# An antibody Fv against a gliding motility-associated protein from Bacteroidota

Target, a gliding motility-associated C-terminal domain-containing protein (possibly one domain of it): MIQNETEETEIRQPTFSIPNIFTPNGDNINDFFVIEQIPDIESSHLYIYNLSGRVLYEKMNYKNDWNGNHLPDGVYLYIYKFIYKGNEFIRKGTLTIKRR

Starting Fv: VH: QVQLTESGPGLVAPSQSLSITCTVSGFSLTNADMHWVRQPPGKGLEWLVVIEPDGSKAYNSALKSRLSISKDNSKSQVFLKMNSLQTDDTAMYYCARMRNRYYWGQGTTLTVSS VL: DIELTQSPATLSVTPGDSVSLSCRASQSVIAYLHWYQQKSHESPRLLIKYARYLQSGIPSRFSGSGSGTDFTLSINSVETEDFGMYFCQQSWENPYTFGGGTKLEIK

Folding the sequences together gives this model.
């Protein structure tokens, strides 16, 4: 069966900042993992993994309130899924926790 | 234009295996999640399996022991195999893309009967 | 598995009526809920993705709303080509699941 693709306005991945480091040492500077909030992002979901792939933190509709809690200083992975203007997008990257 | 075409055996005896091919045109399998979904006559839809763009897979756990999925990106083909067929596996079998861009094949009927 | 419960099972209407179809999830799917139409002997056709986004080529009389566990498909002024089955589907977690459907039929 032929399915003619109706011309849709192309929805491109939005540009916004996700940091690769934060310093949760209690000095009120970069104490939380803060993802830049932009309009039209909805239904976001954040995962933090260690390098072996184990989920260490998961949050639906992340509120920029995670301080790394008990995790040692080091390098971690994040996956950030979200809906933007009717499409799902996924951002992935590394995240360094450094309290010193 | 996007086209998904399922090709399968039609009629199979119980205990045999099903092999179905989905041939795709209009997009690259390296960018697409490809799913198999079935529908018994007069009944609802049951999701079976997905193969992701990177080749990772997820299965309906109730059927996982009998299912396998693979693809050939260069031939634009997705393959479903189901072992140990029984009469209640009789259904229309669809391949589909089901994330952001949504396309369904016309389906191919499988009848499992002696 | 996330169970999707659709109601009513059958909805008998006259062309020109406006209707609402319900889909309830057994746990939150946030906005990962999609609506399909299926006519006899045809493949499912996507109407609405991610709760409220109308698919290209679908008439504007169709709309979707809801989040979390409760979702609604609305058809404003039903036309004769709208009769058939309607399914909701969630893509929040594997396995993807479908509702049992609502049959929209002529009164």
């Amino acid at each position: 069966m032929i399915q003619n693709e109706t011309e849709e306005t192309e929805i491109r991945q939005p540009t916004f900042s996700i940091p690769n480091i934060f310093t949760p040492n209690g000095d009120n500077i970069n104490d939380f993992f803060v993802i830049e909030q932009i309009p039209d992002i909805e239904s976001s979901h954040l995962y933090i993994y260690n390098l072996s792939g184990r989920v260490l933190y998961e949050k639906m509709n992340y509120k920029n309130d995670w301080n790394g809690n008990h995790l040692p200083d080091g390098v971690y992975l994040y996956i950030y899924k979200f809906i933007y203007k009717g499409n799902e997008f996924i951002r992935k990257g590394t995240l360094t926790i450094k309290r010193r | 234009q996007v086209q998904l075409t399922e090709s399968g055996p039609g009629l199979v005896a119980p205990s045999q295996s099903l092999s179905i091919t989905c041939t795709v045109s209009g997009f690259s399998l390296t960018n697409a999640d490809m799913h198999w979904v079935r529908q018994p006559p007069g009944k609802g839809l049951e999701w079976l399996v997905v193969i992701e763009p990177d080749g990772s897979k997820a299965y309906n756990s109730a059927l996982k022991s009998r299912l396998s999925i693979s693809k050939d990106n260069s031939k634009s083909q997705v393959f479903l195999k189901m072992n140990s067929l029984q009469t209640d596996d009789t259904a229309m079998y669809y391949c589909a893309r089901m994330r952001n861009r949504y396309y369904w094949g016309q389906g191919t009927t499988l009848t499992v009967s002696s | 598995d996330i169970e999707l419960t659709q109601s009513p099972a059958t909805l008998s209407v006259t062309p020109g009526d406006s209707v609402s179809l319900s889909c309830r999830a057994s746990q939150s799917v946030i906005a990962y809920l999609h609506w399909y139409q299926q006519k006899s002997h045809e493949s499912p056709r996507l109407l609405i993705k991610y709760a409220r986004y109308l698919q290209s080529g679908i008439p504007s009389r169709f709309s979707g709303s809801g989040s979390g566990t409760d979702f609604t498909l609305s058809i404003n002024s039903v036309e004769t080509e709208d009769f058939g089955m309607y399914f909701c589907q969630q893509s929040w977690e594997n396995p993807y699941t479908f509702g049992g459907g609502t049959k929209l039929e002529i009164k």

The site combines the target's N-terminal segment with a strand surface bearing E42, S43, H45 and M60 and a hairpin running from K81 to I90. The heavy chain lies along the N-terminal segment and reaches target E88 with CDR-H3, while the light-chain loops cover the strands and the hairpin turn.

All structures and binding effects here are inferred by computation, not observed. Antibody residues carry the prefix H: or L: and are numbered sequentially along each chain; residues without a prefix belong to the target. Each candidate is made from, and compared with, the parent sequence, meaning the best design so far.

## CDR-H3 and the light-chain rim

The H:N100E + L:Y53H candidate's predicted affinity for the target decreases. In the parent, H:N100 rests against N87 and E88 and hydrogen-bonds to the E88 backbone, whereas glutamate makes no lasting contact. In CDR-L2, histidine preserves the tyrosine's hydrogen bond to E42 and its contact with K85 and G86. The heavy-chain mutation is therefore the likelier cause, perhaps because it puts a negative charge near E88.

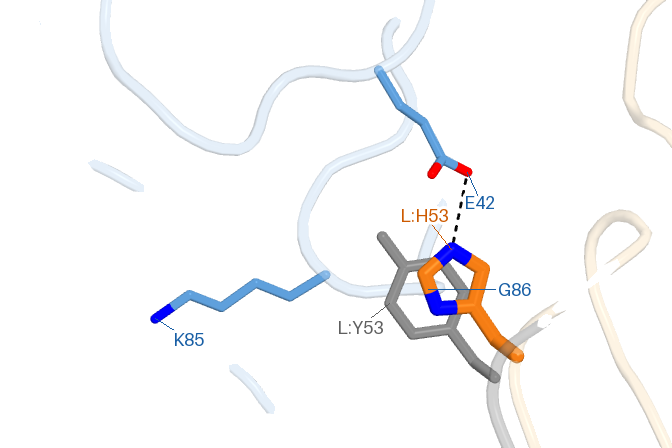
L:Y53H beside target E42, K85 and G86, with the old side chain gray, the new one orange and target residues blue. Only one of the repeated predictions is pictured each time, with dashes for its possible hydrogen bonds; the text follows the consensus of the predictions, so the two can differ.

H:R99S + L:A31T is likely a setback, by the prediction. Serine in CDR-H3 gives up the arginine's salt bridge to E88. Threonine in CDR-L1 hydrogen-bonds to S43, which alanine only grazes, but the bond from L:Y53 to E42 disappears. The new bond apparently does not repay these losses.

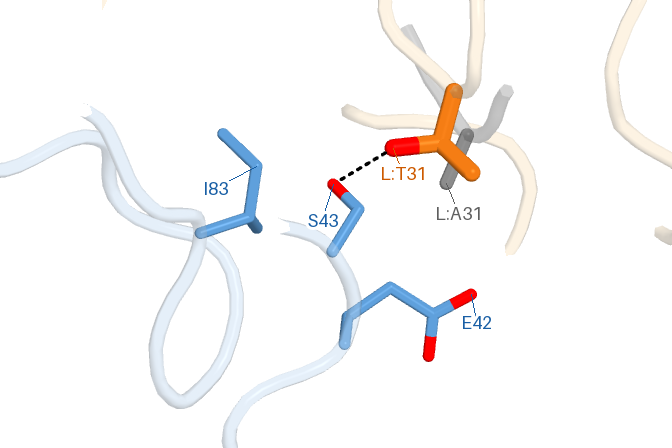
L:A31T with target E42, S43 and I83.

According to the prediction, H:N100S makes the binder far worse at holding the target. No reliable bound arrangement emerges, so the new contacts cannot be read. As a lone mutation, it shows that this position matters. Serine is probably too short to reproduce both the asparagine's backbone hydrogen bond and its fit against N87 and E88.

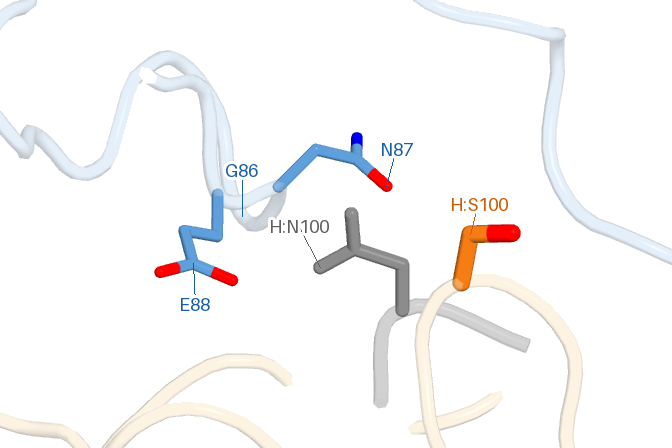
H:N100S with target G86, N87 and E88.

Modelled binding after H:R99F + L:W92G is on par with that of the parent sequence. Phenylalanine lies against E88 in place of the salt bridge, and glycine in CDR-L3 abandons the tryptophan's contact with H45 and M60. Neighbors may compensate: L:I30 reaches H45, and L:Y50 takes over from L:Y32 in hydrogen-bonding to E88. A tie can conceal opposing effects, so neither mutation is shown to be harmless. Neither is kept.

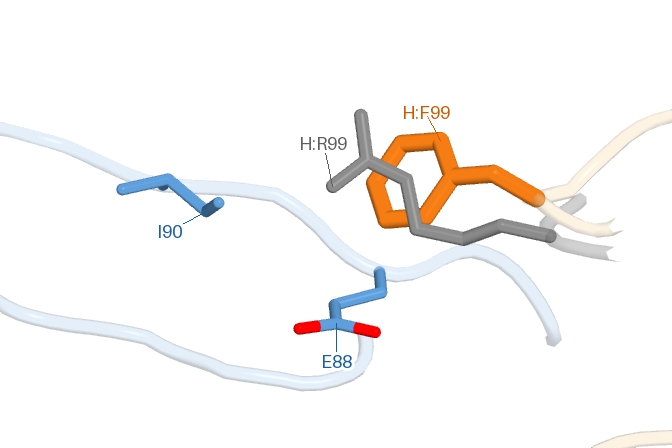
H:R99F with target E88 and I90.

With H:Y103H + L:I30V, predicted affinity is maintained. Histidine at the end of CDR-H3 only brushes Q3 and E5, where tyrosine leans on the first and hydrogen-bonds to the second. Valine in CDR-L1 meets S43 and M60 much as isoleucine does. Both positions seem to tolerate a smaller side chain, but the parent stays.

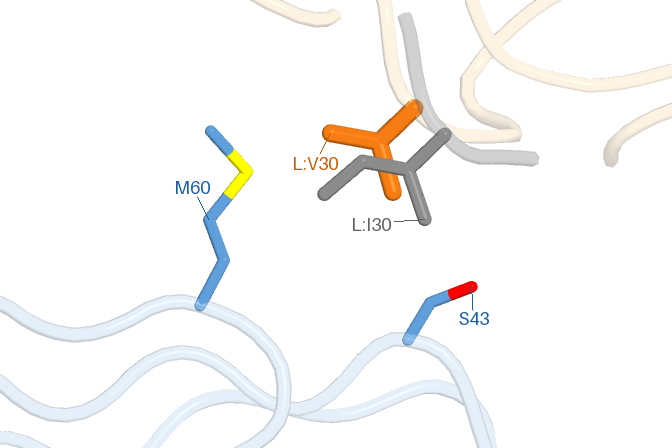
L:I30V with target S43 and M60.

H:N100Q + L:A31V is expected to be a setback. Glutamine retains the hydrogen bond to the E88 backbone but loses the close fit against N87 and E88, suggesting that length matters as well as the amide. Valine touches E42 and L:K49 gains a bond to the G86 backbone, while L:Y53 again loses its bond to E42. Either mutation could be responsible.

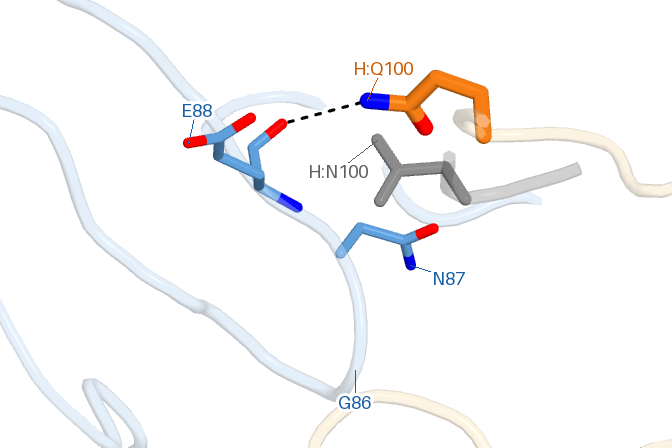
H:N100Q with target G86, N87 and E88.

## The hairpin and the E42 edge

According to the prediction, L:R52K leaves the binder no better or worse at holding the target. Lysine forms the same salt bridge to E42 as arginine, so this CDR-L2 position appears to accept either positive side chain. Arginine is retained.

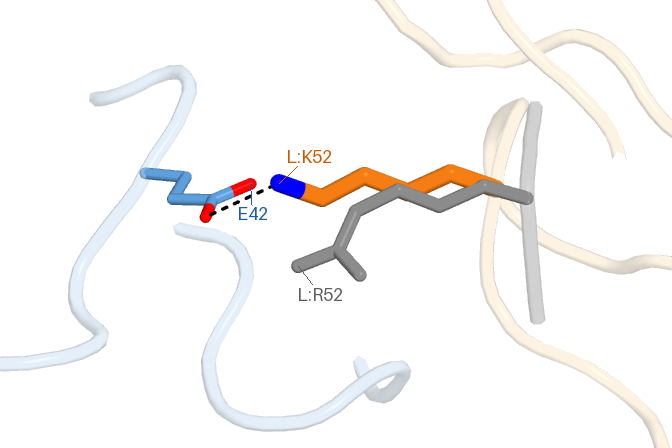
L:R52K with target E42.

Computed binding after H:N100E + L:Y32S is far worse than that of the parent sequence, and the complex cannot be modelled with confidence. In the parent, both residues engage E88, and L:Y32 also covers I83. Replacing the asparagine and removing the aromatic ring plausibly undermines the hold on the hairpin from two sides.

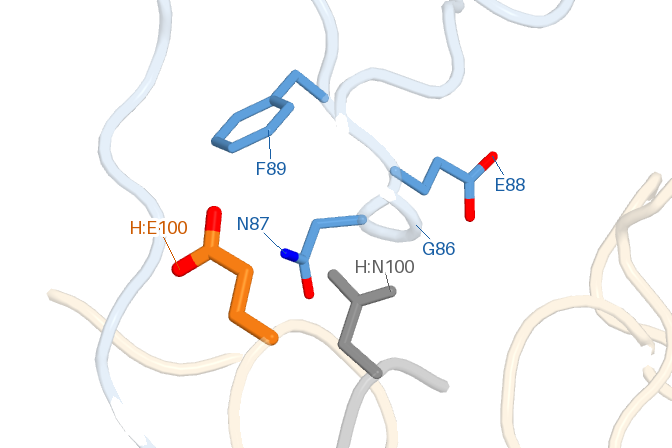
H:N100E with target G86, N87, E88 and F89.

The L:Y32F + L:Y50L candidate's predicted affinity is maintained. Phenylalanine lacks the hydroxyl that bonds to E88, yet still covers I83 and E88 and adds K81. Leucine in CDR-L2 keeps I83, G86 and N87 but lets go of E88. Elsewhere, H:F27 and H:R97 engage E8, H:R99 moves against E88, and L:Y53 leaves K85. Nonpolar bulk over I83 seems to matter more than the hydroxyls. The parent is unchanged.

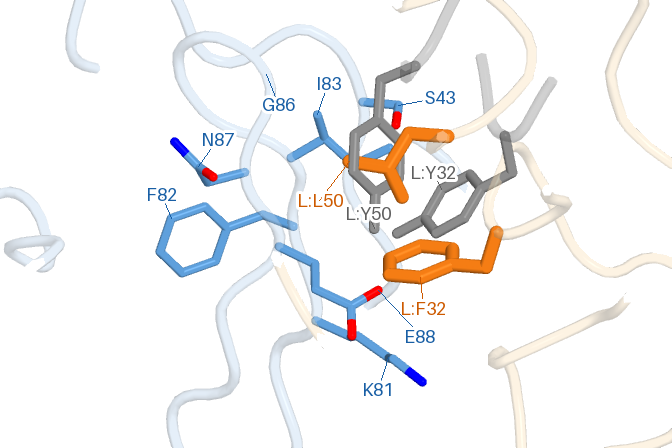
L:Y32F + L:Y50L with target S43, K81, F82, I83 and G86 to E88.

H:N100S + H:R101E is likely a large setback, as the prediction yields no trustworthy complex. H:R101 forms a salt bridge with E5 in the parent, and a glutamate would face an acidic stretch. However, H:N100S alone is already very damaging in the model, so the cost of reversing the charge cannot be judged.

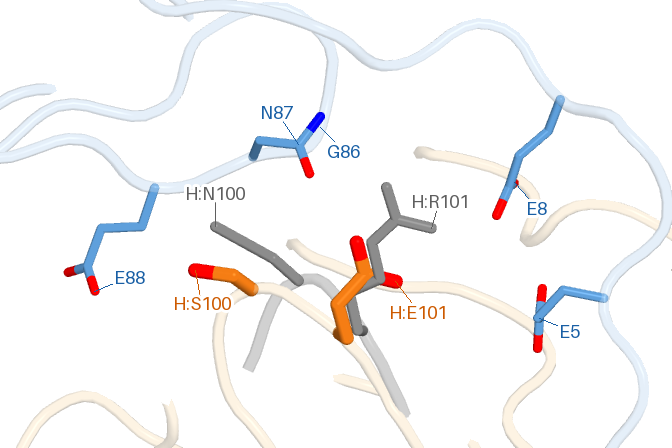
H:N100S + H:R101E with target E5, E8, G86, N87 and E88.

According to the prediction, L:R52K + L:Y53D makes the binder worse at holding the target. Both positions lose hold of E42, and aspartate also gives up K85 and G86. The Fv shifts, gaining heavy-chain contacts with E8, E10 and E88 while losing light-chain contacts along G86 to E88. Since L:R52K alone is neutral, aspartate is the likely cause: it has no ring to lay over the turn and would repel E42.

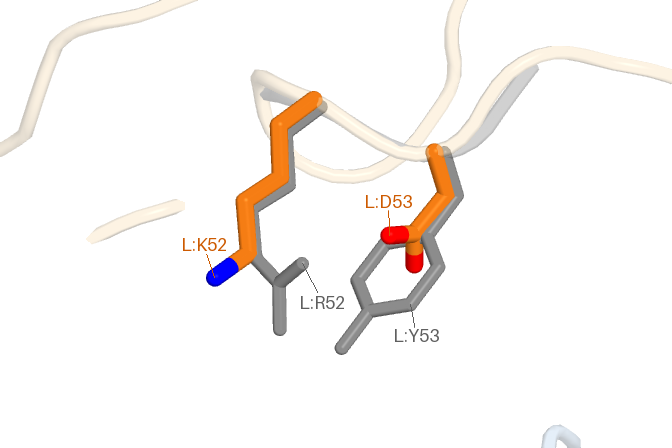
L:R52K + L:Y53D, with the old binder laid onto the new pose and no target residue near enough to draw.

## CDR-L2 and CDR-L3

Predicted binding after L:Y53H + L:W92R is better than that of the parent sequence. Histidine keeps the hydrogen bond to E42 and sits against E42 and G86. Arginine only skims M60, where tryptophan covers both H45 and M60, but L:I30 and L:S28 now reach those residues. H:R99 moves against E88, and L:Y32 loses its bond to it. These contacts do not clearly explain the gain or assign it to one mutation. Both enter the parent sequence.

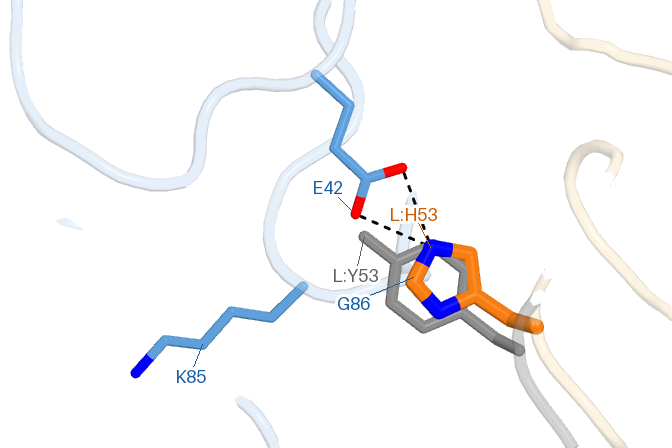
L:Y53H with target E42, K85 and G86.

With L:H53Y + L:R92L, predicted affinity decreases. The restored tyrosine bonds to E42 and regains K85, leucine lies against H45, and L:I30 picks up S43. A hydrogen bond from L:Y50 to E88 is lost. The added contact brings no benefit, which supports keeping histidine and arginine without separating their contributions.

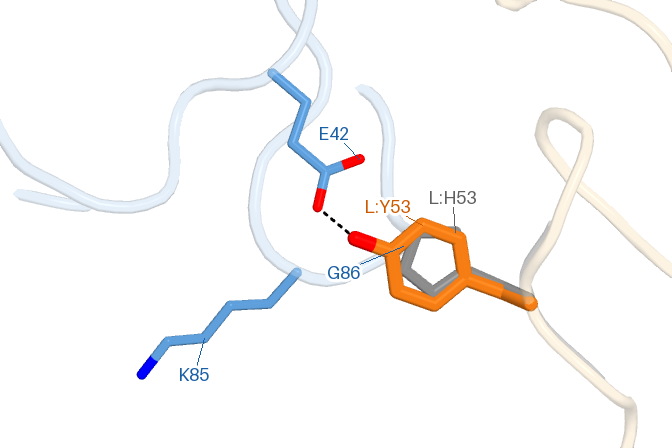
L:H53Y with target E42, K85 and G86.

## The N-terminal segment and CDR-L1

H:R101Y + L:Y32F is likely an improvement, by the prediction. Tyrosine exchanges the arginine's salt bridges to E5 and E10 for contact with E8 and I11 and a hydrogen bond to the T9 backbone. Phenylalanine adds K81 to the contacts with I83 and E88, and the missing hydroxyl may cost little, since it no longer bonds to E88 in this parent. The backbone bond between H:V2 and Q3 is lost. Close packing may be worth more here than exposed charge pairs, although neither mutation is isolated. Both are carried forward.

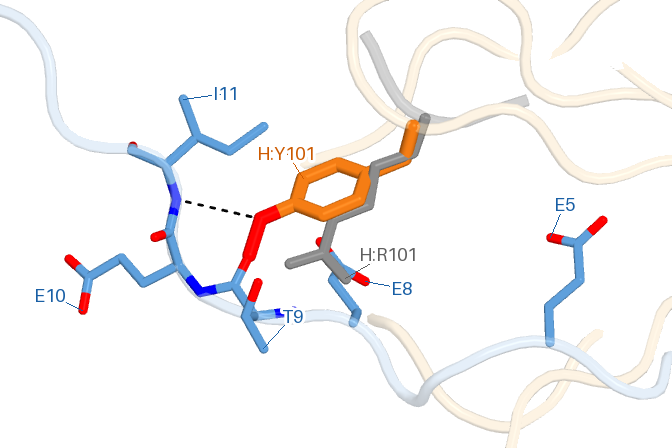
H:R101Y with target E5, E8, T9, E10 and I11.

According to the prediction, L:I30G makes the binder better at holding the target. Isoleucine rests on H45 and M60, while glycine only brushes S43 and M60. However, the L:A31 backbone now hydrogen-bonds to S43, L:F32 reaches M60, and H:V2 recovers its bond to Q3. Contacts from L:S28 to M60 and from L:Y50 to N87 lapse. Removing the side chain probably lets CDR-L1 settle closer to the strands, an effect that the modest trim to valine may have been too small to produce. Glycine joins the parent sequence.

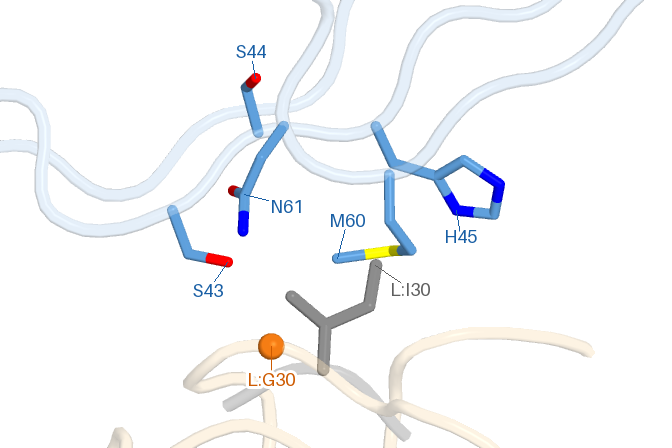
L:I30G with target S43, S44, H45, M60 and N61.

## The side chains facing E88 and E58

Modelled binding after H:R99F is far worse than that of the parent sequence. Arginine both lies along E88 and pairs with its charge, whereas phenylalanine hardly reaches it. A hydrogen bond from L:Q55 to E5 also disappears. The salt bridge thus appears important in this parent. The earlier tie involving H:R99F may reflect the accompanying L:W92G or the different background.

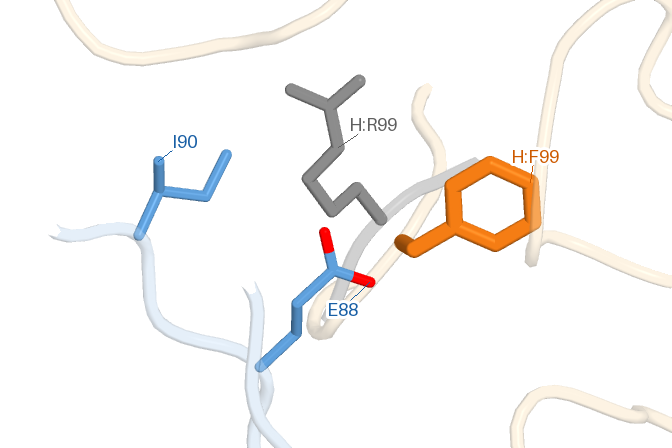
H:R99F with target E88 and I90.

The H:R99Y + L:R92T candidate's predicted affinity decreases. Tyrosine touches E88 and bonds to its backbone but cannot pair with its charge. In the current parent, L:R92 lies over H45 and M60, forms a salt bridge with E58, and makes backbone hydrogen bonds to H45, Y47 and K81. Threonine retains only bonds to H45 and K81. H:Y103 and L:Q55 also release E5, though L:Y50 regains N87. Each mutation removes a salt bridge, so both may contribute.

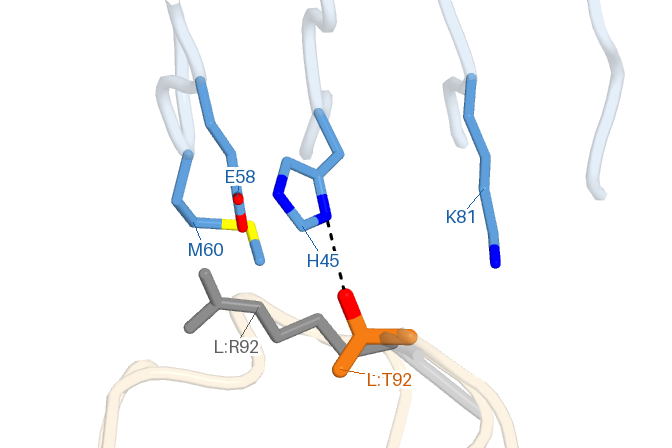
L:R92T with target H45, E58, M60 and K81.

H:M98L + H:R99F is expected to be a large setback. Neither methionine nor leucine at H:98 has lasting contact with the target, and phenylalanine again only grazes E88. L:Y50 regains N87, but contacts with M1, E5 and E8 fall away. The result resembles that of H:R99F alone, with no sign of rescue by leucine.

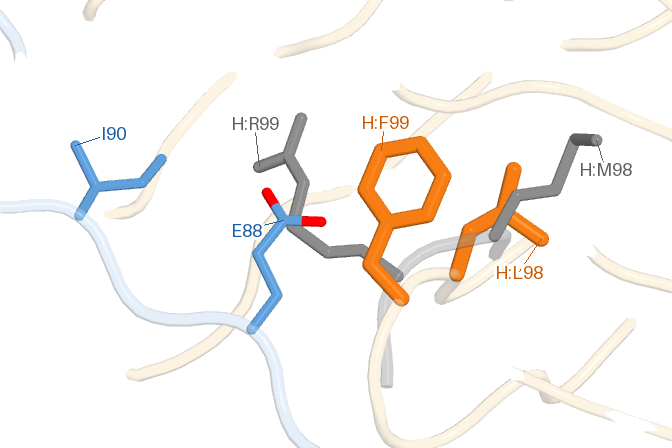
H:M98L + H:R99F with target E88 and I90.

## What the target wants from a binder

The best design carries H:R101Y + L:I30G + L:Y32F + L:Y53H + L:W92R. It is predicted to bind far better than the starting Fv, with a confidently modelled interface.

Final Fv: VH: QVQLTESGPGLVAPSQSLSITCTVSGFSLTNADMHWVRQPPGKGLEWLVVIEPDGSKAYNSALKSRLSISKDNSKSQVFLKMNSLQTDDTAMYYCARMRNYYYWGQGTTLTVSS VL: DIELTQSPATLSVTPGDSVSLSCRASQSVGAFLHWYQQKSHESPRLLIKYARHLQSGIPSRFSGSGSGTDFTLSINSVETEDFGMYFCQQSRENPYTFGGGTKLEIK

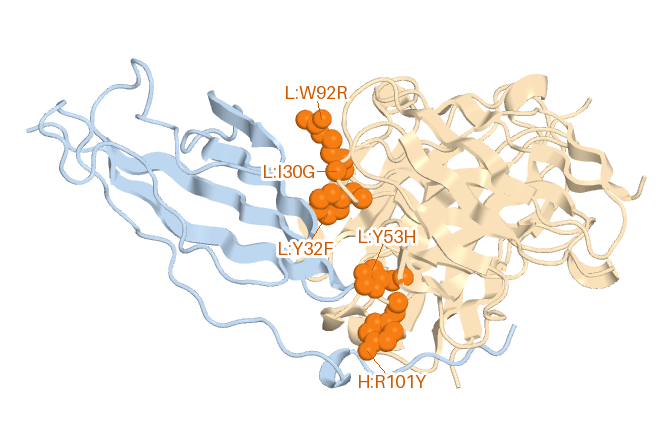
The final complex, with the target pale blue, the binder pale orange and side chains that differ from the start as orange spheres.

The predictions favor a firm hold on the hairpin around E88. Arginine at H:99 meets the carboxylate, and asparagine at H:100 meets the backbone and N87. Bulky, largely nonpolar side chains at L:32 and L:50 cover I83, with phenylalanine and tyrosine in the best design.

At E42, they favor a positive side chain at L:52 and a hydrogen-bonding ring at L:53. Over H45 and M60, they favor glycine at L:30, which seems to leave room for a close approach, and arginine at L:92, which also reaches E58. Along the N-terminal segment, where the heavy-chain framework bonds to Q3, they favor tyrosine at H:101 against E8, at least together with L:F32.

The changes to avoid, on these predictions, are replacing H:N100, removing the charge at H:99 or L:92 in the final design, and introducing acidic side chains beside E42 or E88. Shrinking L:32 to serine or enlarging L:A31 is also suspect, although each appears only alongside another mutation.